The antibody Fv described here covered a charged patch on a peptidylprolyl isomerase from Bacteroidota: the end of one helix, a short loop, the lysine-rich start of the next helix, and an arginine from farther along the chain. All structures and outcomes below are unverified predictions from a computed model, and none was measured.

Target sequence: MKKTINTLVLIILISFSSKAQNNYQIKRATTFSEYATNQLELTKADKKFLYDTYLAKFVAQREKIHGKDLSDEEKKQVYKASKNELIKTLNTRFSNEKSRAIMAAVKEIRDK

Starting Fv: VH: QVQLQESGPGLVAPSQSLSITCTVSGFSLSNYTVNWVRQPPGKGLEWLGMIRPRGSTDYNSALKSRLSISKDNSKSQVFLKMNSLHTDDTARYYCARDTFKGMDYWGQGTTVTVSS VL: DIVLTQSPASLSASVGETVTITCRASGNIEDVLAWYQQKQGKSPQLLVYYANNLADGVPSRFSGSGSGTQYSLKINSLQPDDFGSYYCQHEANTVTFGGGTKLEIK

A model of the two together, with the target as the first chain:
Amino acid sequence: MKKTINTLVLIILISFSSKAQNNYQIKRATTFSEYATNQLELTKADKKFLYDTYLAKFVAQREKIHGKDLSDEEKKQVYKASKNELIKTLNTRFSNEKSRAIMAAVKEIRDK
Amino acid sequence: QVQLQESGPGLVAPSQSLSITCTVSGFSLSNYTVNWVRQPPGKGLEWLGMIRPRGSTDYNSALKSRLSISKDNSKSQVFLKMNSLHTDDTARYYCARDTFKGMDYWGQGTTVTVSS
Amino acid sequence: DIVLTQSPASLSASVGETVTITCRASGNIEDVLAWYQQKQGKSPQLLVYYANNLADGVPSRFSGSGSGTQYSLKINSLQPDDFGSYYCQHEANTVTFGGGTKLEIK
């Protein structure tokens, strides 16, 4: 019963995420997933998981910040929470060590 | 403009080795995986192997003992070598760029005939 | 290794008809499935990636569907240019093509 409910919630969330994304978020998710996959020689199935994970992250971040009149400190807290959710999500598929390596690879191109 | 072009020997004798060069333009081999795919006359597509941006390779398990894929990033070239040819290796050989969206650009292919 | 079984192997249809081609995987491929079209004498061209996404420039009369081990390519209102061969392909770990479906004019 709990497993079935979680599956339905996941399907609904994926559908909403797909309808709410924009070209900038898609381009960033594509760039990050491609780069991390190349650097760590991940599979194409891993790449799809990374694309979906980062796109959902960007959509959720924008929803929490855009038009909300947040202070710089409030924005930093949104970004911190988003990062914590990211590592949690990555750990559903990867070891913690590999998840952190993926995040480090993405940070290389994000900071440039 | 993205392009791939295969260049091979045309005719090769059985038991000899095949070497095909894929020359690419419009993208960097340090950023994209390249696949090799062949098609015997009148038959379907058969994946041969790939070389990743950092140089690691994977091969079709049935052919792995006879295949070697390498590249030279500075020359924008990918190389396919196949040893111990049989007449069954007669095919059109393609290289194709791999992306998030699949193999989006293919060369025109080069025909290799294995015959005595 | 995962095997892709395409059916039918060949299919005859008229312009304006709707056809469906199927691809069955011997194990779960996590929707990492693509469809390619190959016209006579030409290189393959990507139609669909990740089971249900159209590649750039592909007409909307093409659609992909499925999940897990069962996948389909549907072509609505066949045009003369749609005749040729169709291949499914997975890339979840290694790469495998289906045996192909030849679509011929009736």

Numbering is sequential along each chain, rather than by an antibody scheme. Each design was built on, and compared with, the best so far, called the template.

## Design 1

Heavy-chain F100V and light-chain Y50D replaced two aromatics. F100 had rested against target K47 and Y51, while Y50 lay along target K44 and K48 and hydrogen-bonded to the K44 backbone. The design ranked lower, and no reliable binding mode emerged. The smaller residues probably covered the lysine stems less well.

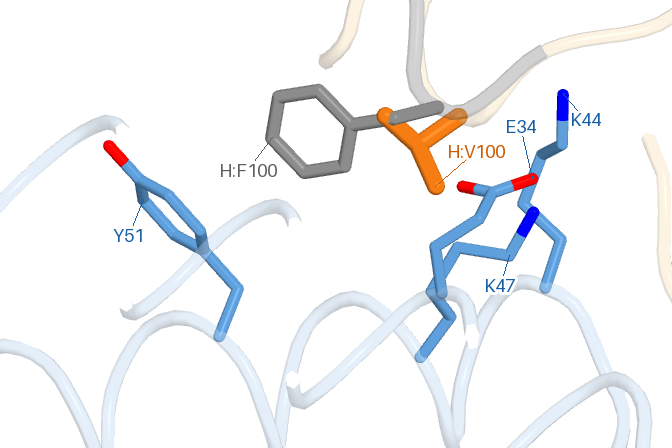
Heavy-chain F100V overlaid on the template's pose near target E34, K44, K47 and Y51, with the old side chain gray, the new one orange and target residues blue. In every panel, a dashed line is a polar contact in that particular model; a bond that most other predictions lack is treated as absent in the text.

## Design 2

Heavy-chain D98S removed a salt-bridge partner of target K44, and light-chain V32D put a charge where valine had touched target K44 and A45. Predicted binding was reduced. The complex was too uncertain to interpret, but the relocated acid apparently could not replace the original contacts.

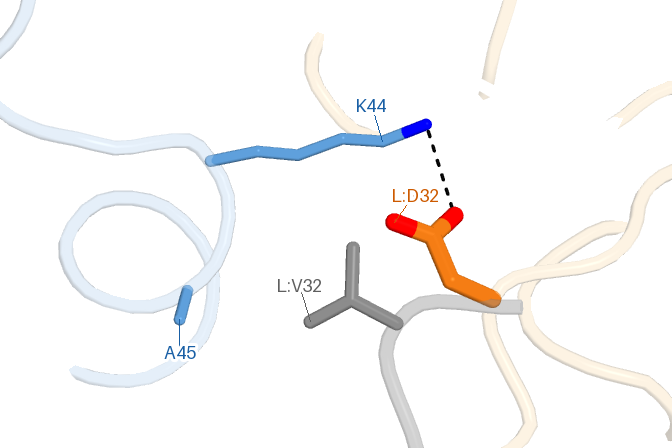
Light-chain V32D beside target K44 and A45.

## Design 3

Heavy-chain R52K and S56R changed two neighbors of target E41: R52 had leaned on it, and S56 had hydrogen-bonded to it. The pair was predicted to be damaging and yielded no dependable pose. Despite its complementary charge, arginine may have been too long for the serine's place.

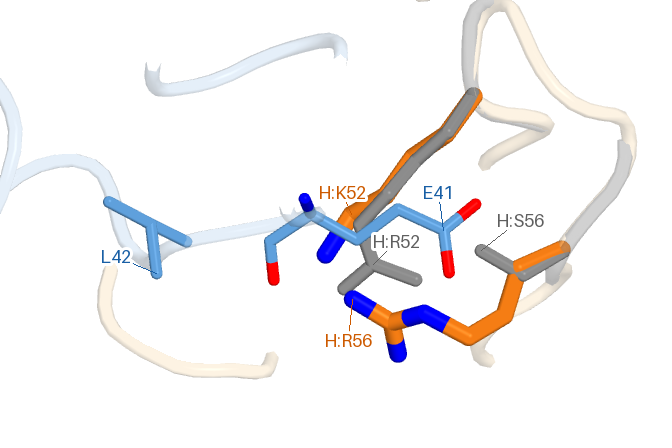
Heavy-chain S56R and R52K overlaid on the template's pose near target E41 and L42.

## Design 4

Heavy-chain T99S removed a methyl group from a residue whose backbone hydrogen-bonded to target K44. This was expected to enhance affinity, and it became the template. Serine kept the same bond, so the contacts did not explain the gain.

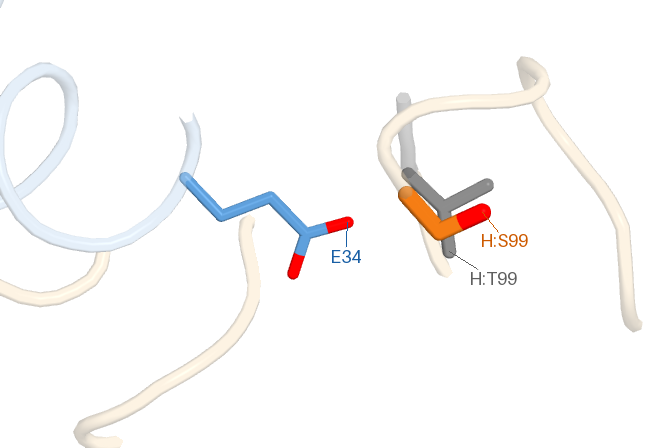
Heavy-chain T99S with target E34.

## Design 5

Heavy-chain Y32D and T33D put acids at two CDR-H1 positions without consistent target contacts. Predicted binding improved, and both were carried forward. Neither aspartate made a lasting contact either. Longer-range attraction to the target's lysines is one possible reason.

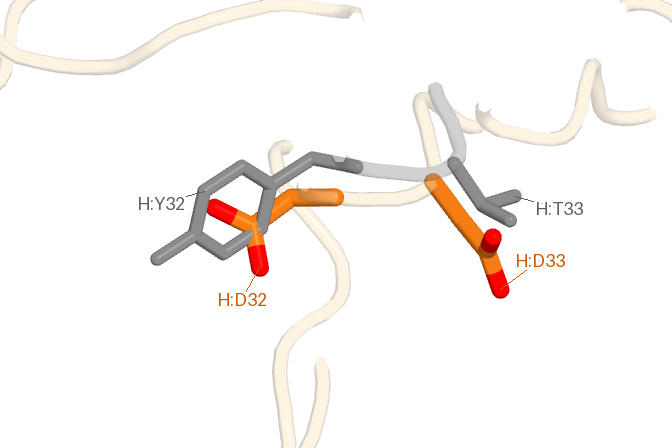
Heavy-chain Y32D and T33D, with no target residue close enough to show.

## Design 6

Heavy-chain S56K replaced the serine bonded to target E41, and heavy-chain G102Q added a side chain where glycine had grazed target K44. The design ranked far lower, with no convincing placement on the target. Either longer residue might have caused crowding.

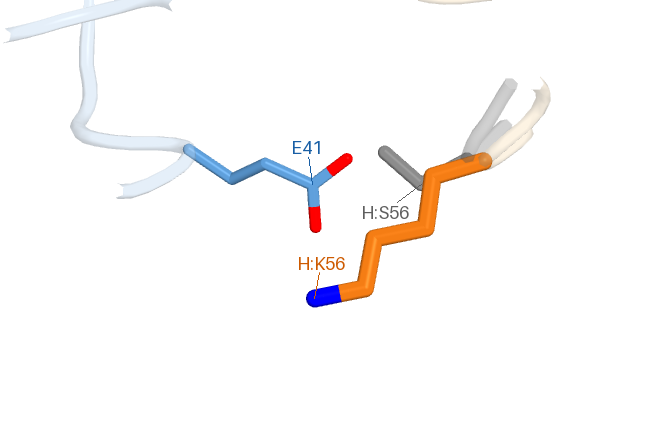
Heavy-chain S56K overlaid on the template's pose near target E41.

## Design 7

Heavy-chain R54Y replaced an arginine that hydrogen-bonded to target Q39 and lay against it and E41. Light-chain V32I enlarged the valine touching target K44 and A45. Together they were expected to reduce affinity sharply. The pose was unresolved, leaving lost charge complementarity and excess bulk as possible causes.

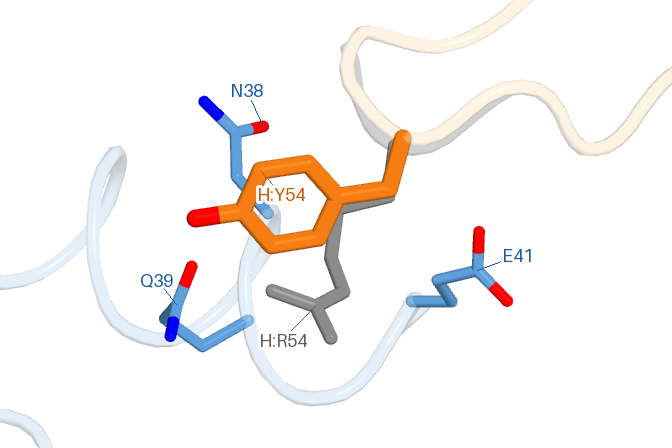
Heavy-chain R54Y overlaid on the template's pose near target N38, Q39 and E41.

## Design 8

Heavy-chain P53A replaced a CDR-H2 proline that sat against target N38. It was predicted to be very damaging. Alanine hardly reached N38, and heavy-chain N31 lost its backbone hydrogen bond to that residue, although heavy-chain R54 gained contact with it. In this template, the ring may have helped position the loops.

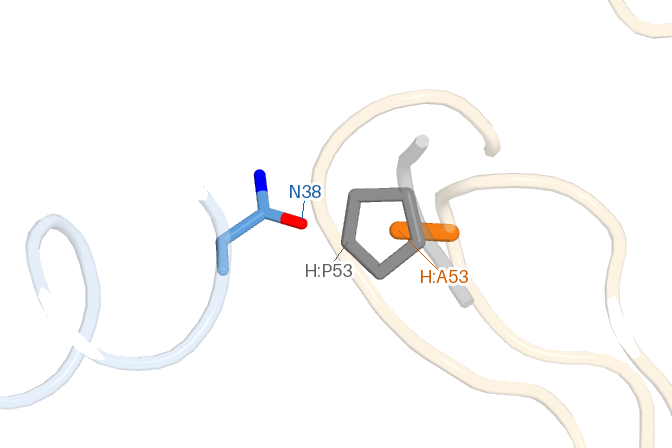
Heavy-chain P53A beside target N38.

## Design 9

Heavy-chain P53A, again removing the proline against target N38, was combined with heavy-chain D58Y, at a position with no regular target contact. Predicted binding improved greatly, and both mutations entered the template.

A53 still only brushed target N38, and Y58 made no persistent contact. However, heavy-chain R52 gained hydrogen bonds to the backbone of target E41 and L42, and heavy-chain F100 picked up target T37 while leaving T30 and Y51. The contrast with design 8 points to D58Y acting indirectly, perhaps by freeing R52 from a nearby acid. It was never tested without P53A.

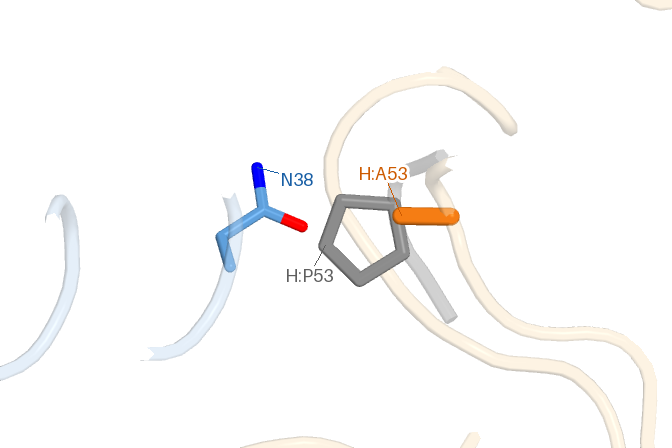
Heavy-chain P53A with target N38.

## Design 10

Heavy-chain G55P replaced a glycine at the fringe of target E41, and heavy-chain F100V removed the ring now resting on target E34, T37 and K47. This ranked much lower and gave no trustworthy complex. Proline may have distorted the CDR-H2 turn, and valine offered less packing surface.

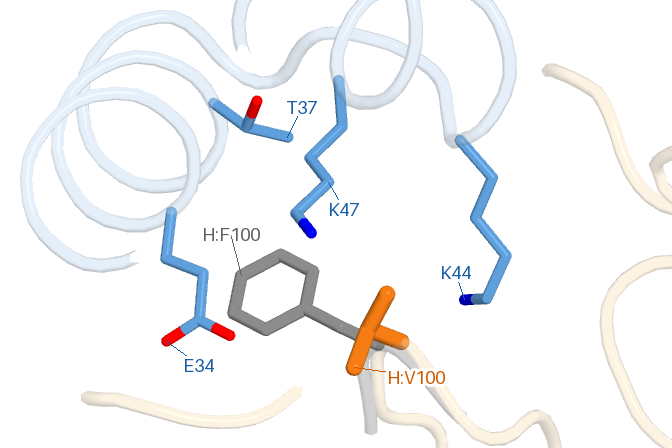
Heavy-chain F100V overlaid on the template's pose near target E34, T37, K44 and K47.

## Design 11

Heavy-chain D98S, at the salt bridge to target K44, came with light-chain A92P, where alanine had skimmed target T43. A large loss of affinity was predicted. S98 and P92 each only grazed K44. Heavy-chain F100 shifted from target T37 toward T30 and Y51, gaining a backbone bond to E34, while heavy-chain S56 lost its backbone bond to target E41 and light-chain E30 left target A45. Losing the salt bridge plausibly let the interface slip, though the proline could have contributed.

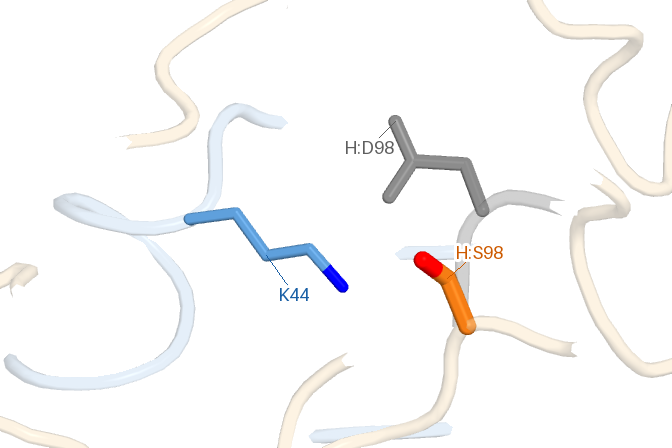
Heavy-chain D98S beside target K44.

## Design 12

Heavy-chain S99A changed the residue backbone-bonded to target K44, and heavy-chain F100Y added a hydroxyl to the ring on target E34, T37 and K47. The pair was predicted to be tolerated, ranking about level, so the template stayed. A99 had no stable contact, Y100 kept E34 and K47, and heavy-chain R54 gained target N38. Retaining an aromatic ring probably preserved enough packing.

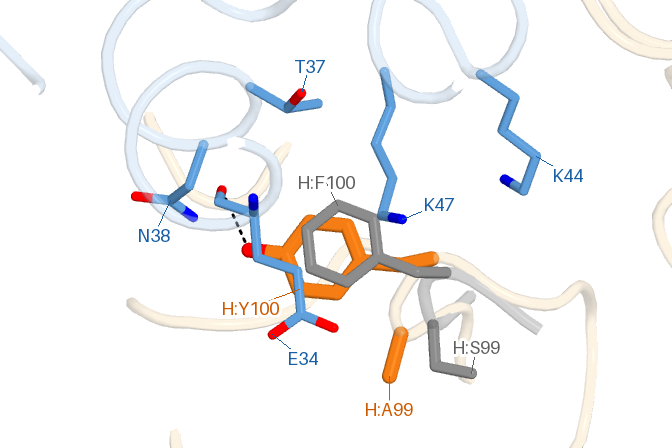
Heavy-chain F100Y and S99A with target E34, T37, N38, K44 and K47.

## Design 13

Heavy-chain R54K altered the arginine on target Q39 and E41, and light-chain Y50R replaced the tyrosine along target K44 and K48. Predicted binding was reduced. K54 kept E41 but lost Q39, perhaps for want of arginine's broad hydrogen-bonding tip. R50 lost the tyrosine's contacts and sat near target K47, where like charges probably repelled.

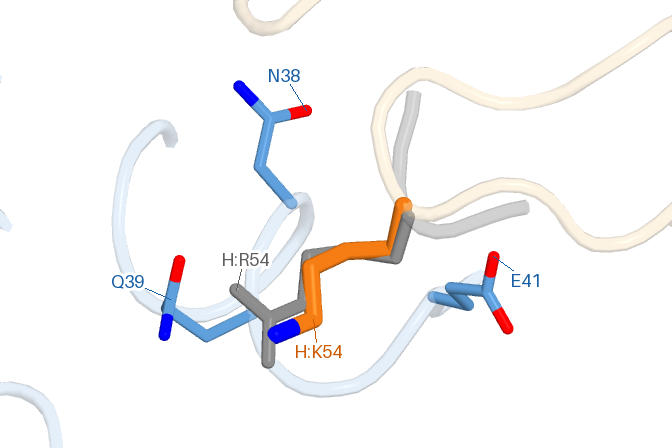
Heavy-chain R54K with target N38, Q39 and E41.

## Design 14

Heavy-chain S56D replaced a serine bonded to target E41 through both backbone and side chain, and heavy-chain D98S removed the acid paired with target K44. The design ranked far lower, without a credible pose. Likely repulsion from E41 may have compounded the missing salt bridge.

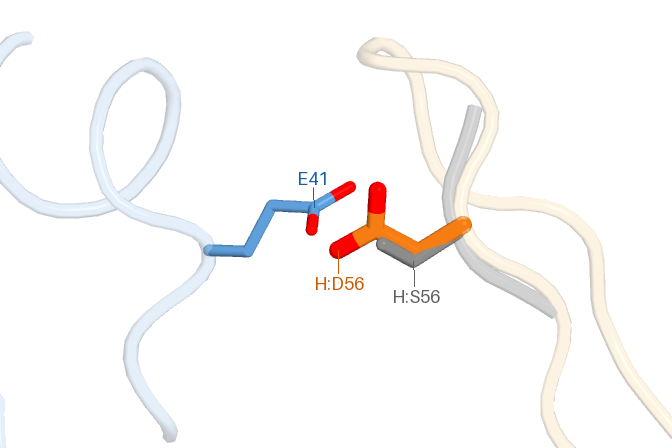
Heavy-chain S56D overlaid on the template's pose near target E41.

## Design 15

Heavy-chain S99Q lengthened the residue whose backbone bonded to target K44. Predicted binding was essentially unchanged, and serine was retained. Glutamine made the same bond, which needs no particular side-chain group.

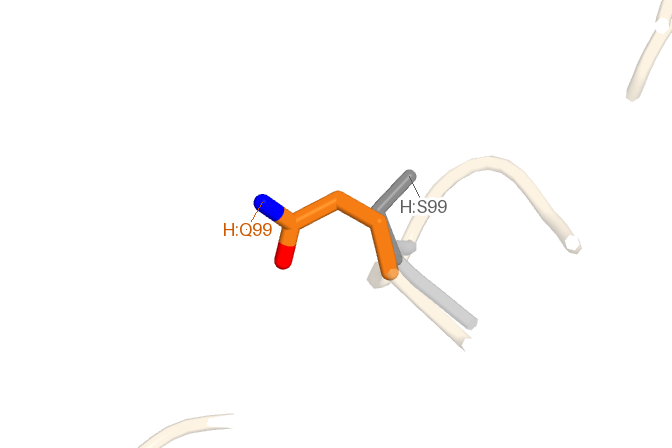
Heavy-chain S99Q, with no target residue close enough to show.

## Design 16

Heavy-chain S99I and G102M put bulky hydrophobic residues at two positions by target K44, one backbone-bonded to it and one in marginal contact. They were predicted to be severely damaging, and no clear binding mode remained. Since position 99 had accepted glutamine, crowding at 102 is a reasonable suspect, although isoleucine's branching could also have mattered.

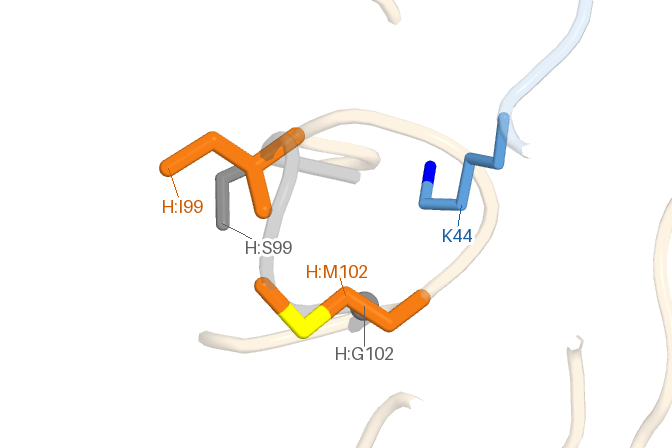
Heavy-chain S99I and G102M overlaid on the template's pose near target K44.

## Design 17

Heavy-chain M103G changed a residue with no sustained target contact. Light-chain E30D shortened an acid that touched target A45 and formed a salt bridge with R93. The pair was expected to reduce affinity. D30 lost the bridge and scarcely met A45, presumably for lack of reach. G103 still made no steady contact but may have loosened CDR-H3.

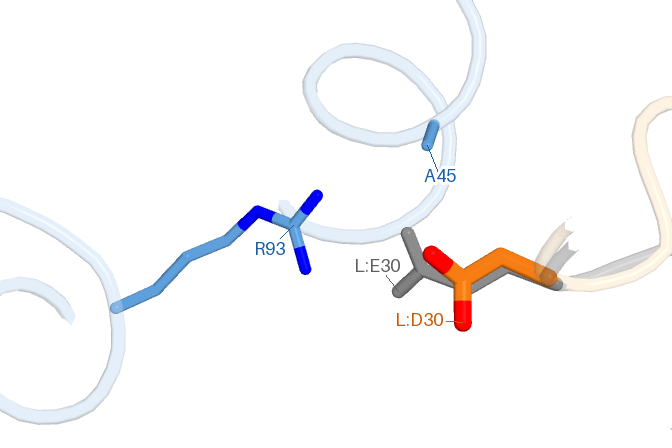
Light-chain E30D with target A45 and R93.

## What the predictions favor

Design 9 was the best overall, carrying heavy-chain Y32D, T33D, P53A, D58Y and T99S. It ranked far above the start, with moderate confidence in its predicted interface.

Final Fv: VH: QVQLQESGPGLVAPSQSLSITCTVSGFSLSNDDVNWVRQPPGKGLEWLGMIRARGSTYYNSALKSRLSISKDNSKSQVFLKMNSLHTDDTARYYCARDSFKGMDYWGQGTTVTVSS VL: DIVLTQSPASLSASVGETVTITCRASGNIEDVLAWYQQKQGKSPQLLVYYANNLADGVPSRFSGSGSGTQYSLKINSLQPDDFGSYYCQHEANTVTFGGGTKLEIK

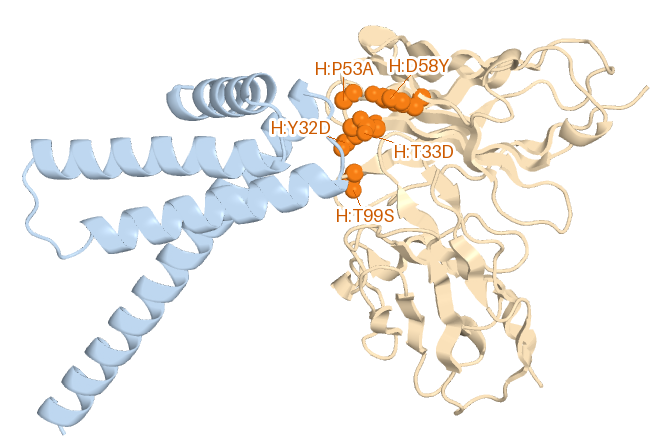
The final complex, with the target pale blue, the binder pale orange and side chains that differ from the start as orange spheres.

Around target K44, the predictions favor two acids, heavy-chain D98 and light-chain E91, with light-chain V32 and Y50 packed alongside. Target E34, T37 and K47 suit an aromatic at heavy-chain 100, and target R93 suits a full-length glutamate at light-chain 30. The Q39 to L42 stretch of the target favors arginines at heavy-chain 52 and 54 and a small hydrogen-bonding serine at 56. Heavy-chain 99 is fairly permissive, and positions without direct contacts, including heavy-chain 58 and the 32/33 pair, can still matter.

Most setbacks involved paired mutations, so individual blame is tentative. The predictions argue against removing heavy-chain D98, shrinking heavy-chain F100 to valine, charging heavy-chain 56, enlarging heavy-chain G102, placing a positive charge near target K47, or using heavy-chain P53A without D58Y.